Mutations in a minibinder against an ArsR family regulator

The target was an ArsR family transcriptional regulator from Desulfobotulus, possibly a single domain of it: MEKLLAITKALSDANRLRVLMALTERPHLCACHLTEMLGVTGATVSRHMGLLRQAGLVDARKCGKWTHYTLCTGNLKTDTILSWMQVHMPENEVIRADREFIRNRVPEKMACEEGVCASF

The starting design was a 68-residue minibinder: MEEEVRERMIAAIDEVLDEVDPDASEEDREEVRDGILDLLAALGLEDPDEQFDAALDFVEQLIKLARQ

The binder's second helix lay along target L5, L11, A14 and L17 and reached W84 and M89. Its third helix covered target L4, I7 and T8 and a stretch from L76 to H88. The site was largely hydrophobic, with target L11 and W84 meeting both helices. All structures and outcomes here were computational predictions, untested by experiment. Each variant was made from the best design so far, called the incumbent, and all mutations were in the binder.

With G35H and D53E, the binder was predicted to bind more strongly than the starting design. Glycine 35, in the second helix, had only grazed target T8 and S12, whereas histidine packed against both and K9. Binder position 53 hardly reached target H88 before or after. Filling the space above the glycine probably helped, although neither mutation was tested alone. Both were carried forward.

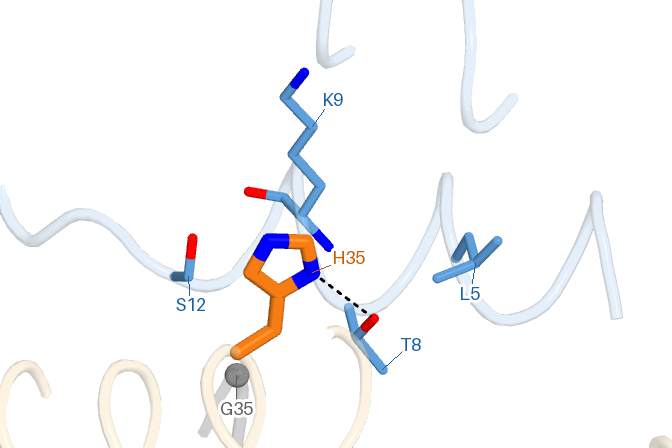
G35H beside target L5, T8, K9 and S12, with the old side chain gray, the new one orange and target residues blue. In every panel, a dashed line is a polar contact in that particular model; the text goes by what most predictions agree on, which may be fewer bonds.

In simulations of the complex, the L40I and L43N variant was predicted to bind about as favorably as the incumbent. In the second helix, isoleucine 40 firmed up a marginal contact with target W84, and asparagine 43 kept the leucine's contacts with target W84 and M89. A polar residue at 43 was tolerated in this pairing, but neither mutation was kept.

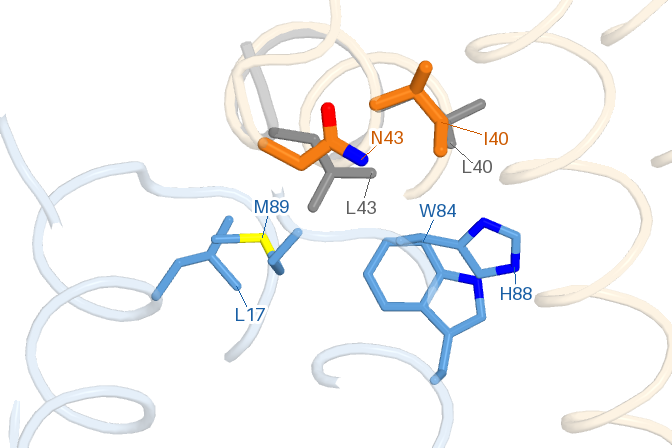
L43N and L40I near target L17, W84, H88 and M89.

Introducing E31V and H35F brought a steep decline in predicted binding. Binder E31 had rested on target L5, and binder H35 on target T8, K9 and S12. The variant could not be placed reliably, so there were no new contacts to interpret. Phenylalanine may have suited that polar patch poorly, but the valine could also have been responsible.

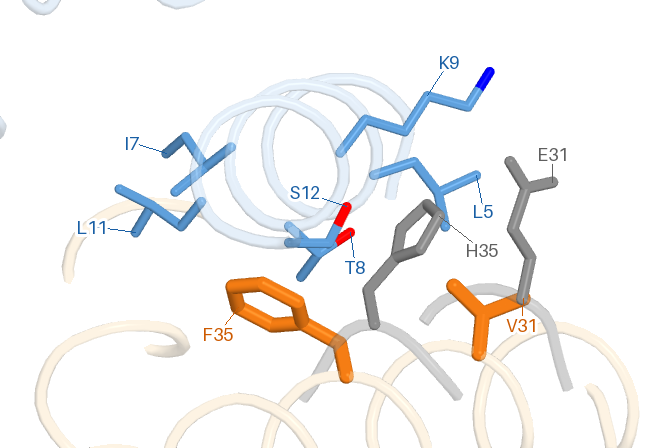
H35F and E31V with target L5, T8, K9 and S12.

Set against the incumbent, the A42M, L62F and L65Q variant was predicted to bind more weakly. Methionine 42 spread beyond target A14 to S12, D13 and L17. In the third helix, position 62 switched from target L4 to I81, while glutamine 65 hydrogen-bonded to target T80 but lost K77. The new contacts apparently did not make up for the disturbed packing.

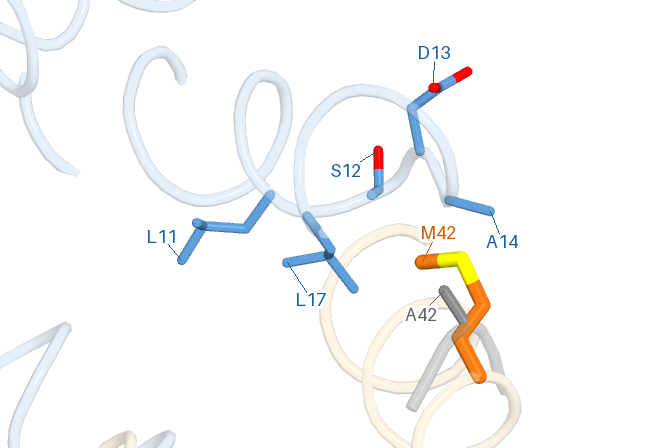
A42M beside target L11, S12, D13, A14 and L17.

Edited by D21M and D57L, the binder was expected to bind about as strongly as before. Methionine 21, in a loop, added target L4 to its contact with M1. Leucine 57, in the third helix, gave up the aspartate's hydrogen bond to target H88 and most of its contact with W84 and H88. The effects were either small or offsetting, and the incumbent stayed.

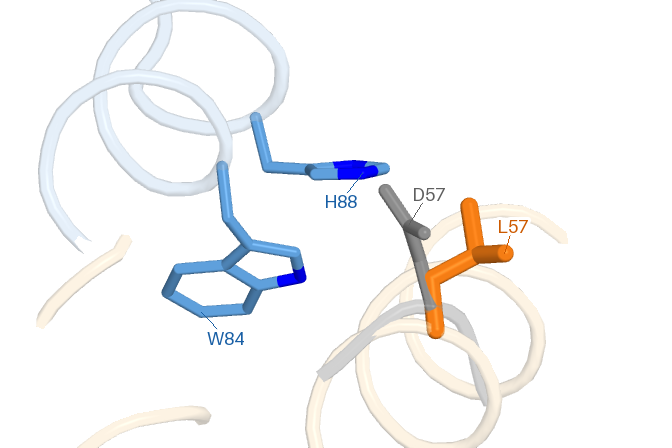
D57L beside target W84 and H88.

In the modelled complex, the L43Y and L45K variant bound far less favorably. Tyrosine 43 retained target W84 and M89 and added a backbone hydrogen bond with N92, while loop position 45 moved from target P90 to H88. Extra bulk and charge may have suited this corner poorly, though the contacts did not explain so large a loss.

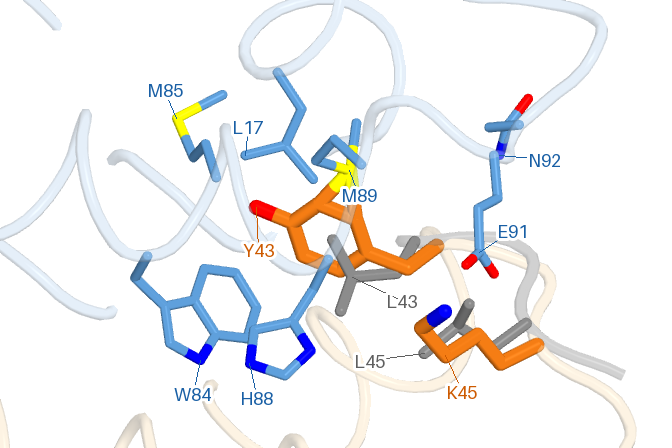
L43Y and L45K near target W84, H88, M89 and N92.

Introducing L65I alone improved predicted binding. Leucine had touched target L76, K77 and T80. Isoleucine let go of L76, kept the other two and reached target K3, I7 and I81. Since the two side chains are the same size, the gain probably came from shape, with the earlier branch fitting between two stretches of the target. This variant became the incumbent.

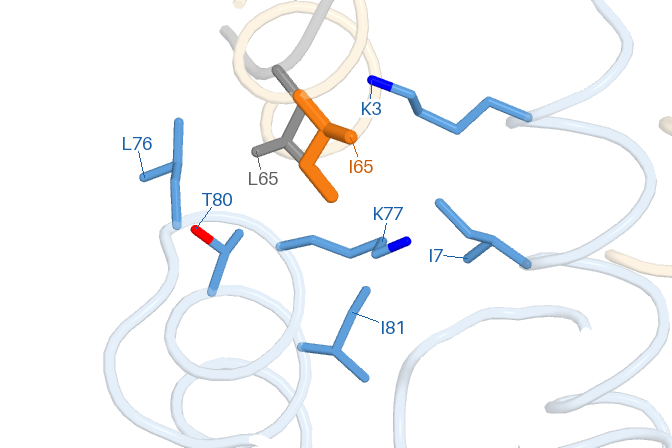
L65I among target K3, I7, L76, K77, T80 and I81.

Compared with that incumbent, the A41D and F58V variant had weaker computed binding. Binder position 41 made no lasting target contact in either form. In the third helix, phenylalanine 58 had spanned target L11 and W84, but valine reached only W84. The shorter side chain plausibly left a hydrophobic gap, although the added charge could have contributed.

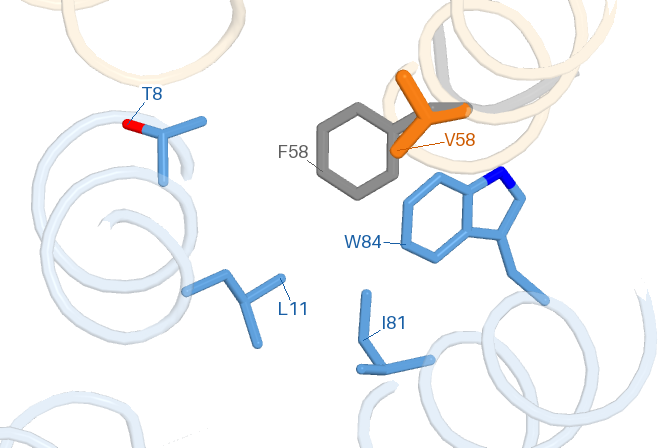
F58V beside target T8, L11, I81 and W84.

With A66M, the binder was predicted to hold the target more strongly. Alanine 66, near the end of the third helix, had made no persistent contact, whereas methionine reached target K3 and L4. Binder I65 lost target I7, but the additional nonpolar packing apparently outweighed that. The mutation was kept.

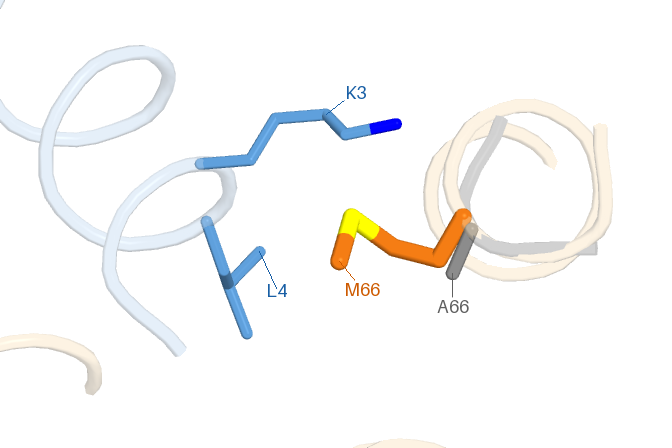
A66M beside target K3 and L4.

In simulations, the I13V, D38G and F58M variant was predicted to bind more favorably than the incumbent. Methionine 58 preserved the contacts with target L11 and W84 and added I81, perhaps because a flexible chain fitted where a rigid ring could not. Glycine 38 largely withdrew from target S12, and position 13, in the first helix, stayed off the interface. Binder L62 also gained target T8. All three mutations went forward, their individual contributions unresolved.

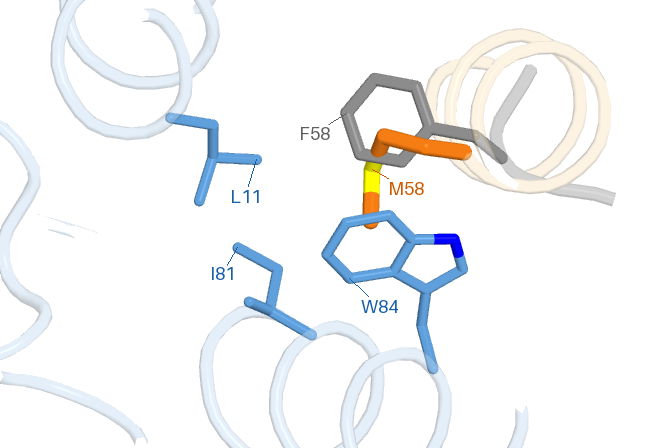
F58M beside target L11, I81 and W84.

Introducing M58E and Q61T produced a large drop in predicted binding. Glutamate 58 kept target W84 but lost L11 and I81, while threonine 61 touched target T80 as glutamine had. Placing a carboxylate among hydrophobic side chains is costly, which made M58E the likelier cause.

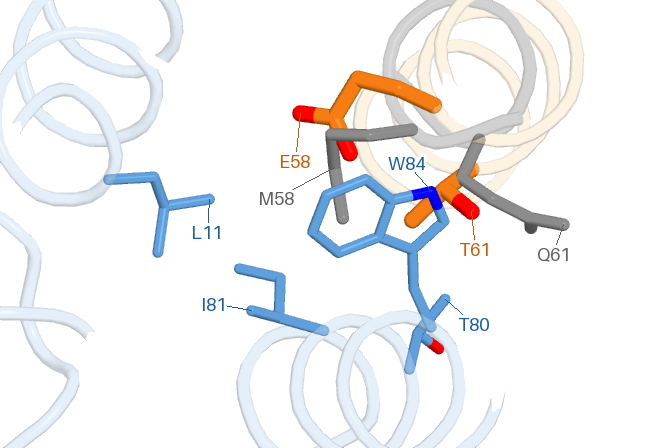
M58E and Q61T with target L11, T80, I81 and W84.

Against the incumbent, the L17I, R67N and Q68N variant was modelled as binding more weakly. The mutated positions offered little explanation: 17 still skimmed target M1 and L4, 67 remained out of contact, and 68 still lay against target L76. Elsewhere, binder L62 lost target T8.

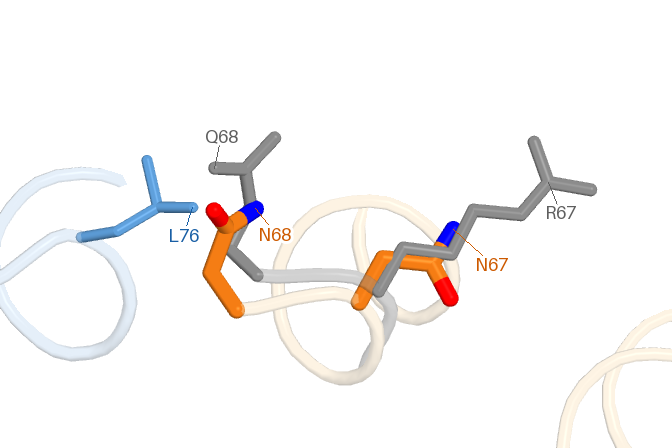
Q68N and R67N with target L76.

Given D57S alone, the binder was expected to bind about as well as the incumbent. Serine lost the hydrogen bond to target H88 and only brushed W84 and H88, and binder L45 slipped off target P90. These interactions therefore seemed dispensable, but the mutation was not adopted.

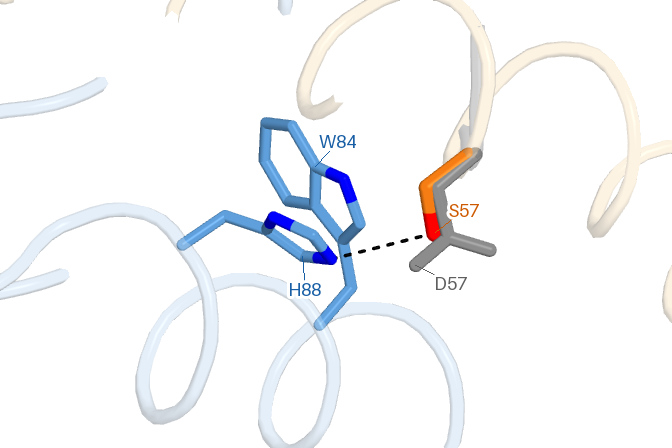
D57S beside target W84 and H88.

In the computed complex, the L45I variant bound less favorably. The loop leucine had rested on target P90, whereas isoleucine merely grazed H88, and binder L62 again lost target T8. Because the P90 contact had vanished harmlessly with D57S, the cost may instead have come from fitting a beta-branched residue into this loop.

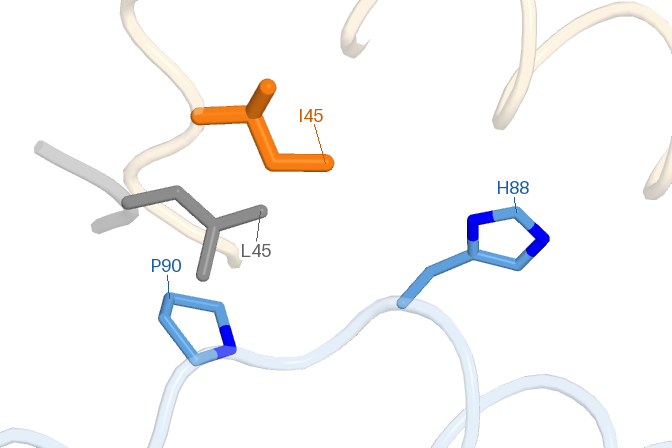
L45I beside target H88 and P90.

Combining E4A, L45I and V59G lowered predicted binding. Isoleucine 45 made only glancing contact with target H88 and P90. Binder positions 4 and 59 had no stable target contacts, yet binder M58 lost target L11 and I81, and binder L62 lost T8. Glycine may have loosened the third helix, though L45I had already been unfavorable alone.

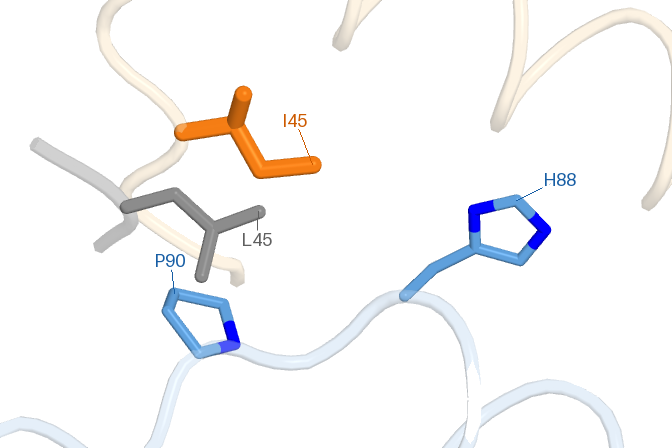
L45I with target H88 and P90.

Relative to the incumbent, the L40A, E46P and D57S variant was predicted to bind far more weakly. Serine 57 again gave up its hydrogen bond to target H88, a loss tolerated earlier. Binder positions 40 and 46 had no regular target contact before or after, so the damage was probably indirect, through poorer internal packing or a constrained loop. Consistent with that, binder L62 and I65 lost target T8 and I81, respectively.

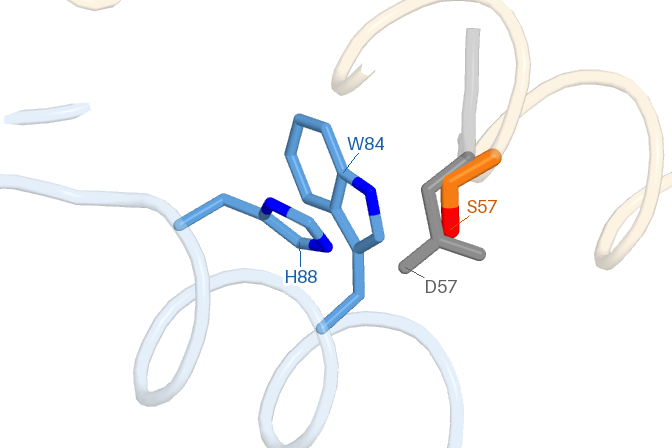
D57S with target W84 and H88.

With D57S and K64L, the binder was expected to bind about as strongly as before. Serine again drew back from target W84 and H88, while leucine 64 touched target L76 just as lysine had. A more hydrophobic residue there brought no evident benefit, and the incumbent stood.

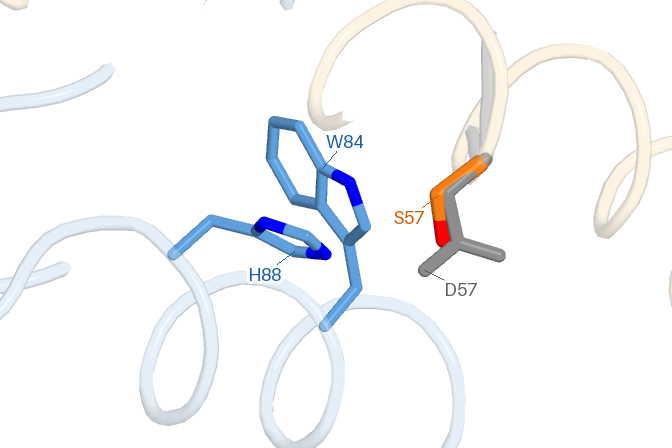
D57S near target W84 and H88.

The best design carried I13V, G35H, D38G, D53E, F58M, L65I and A66M, and was predicted to bind far better than the start: MEEEVRERMIAAVDEVLDEVDPDASEEDREEVRDHILGLLAALGLEDPDEQFEAALDMVEQLIKIMRQ

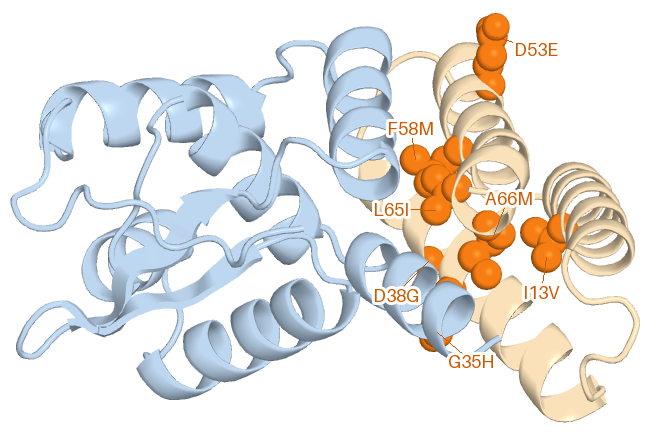
The final complex, with the target pale blue, the binder pale orange and side chains that differ from the start as orange spheres.

The predictions favored a binder that covered target L11, I81 and W84 with nonpolar side chains, supplied here by binder L39 and M58. Position 58 appeared to need both length and hydrophobicity, since variants with valine or glutamate there lost ground. The clearest gains, each isolated, came from isoleucine at 65 against target K77, T80 and I81, and methionine at 66 against target K3 and L4. Histidine at 35 seemed to suit the polar patch, where in the final model it hydrogen-bonded to target T8 and the backbone of K9.

The predictions also favored leucine over isoleucine at binder position 45, while the hydrogen bond from 57 was optional. The contact between binder L62 and target T8 disappeared in several weaker variants and may be worth preserving. On the less certain evidence of combined mutations, the changes to avoid were charge at 58 or 45, hydrophobic replacements at 31 and 35 together, and those that could unsettle the binder's fold, such as alanine at 40, proline at 46 or glycine at 59.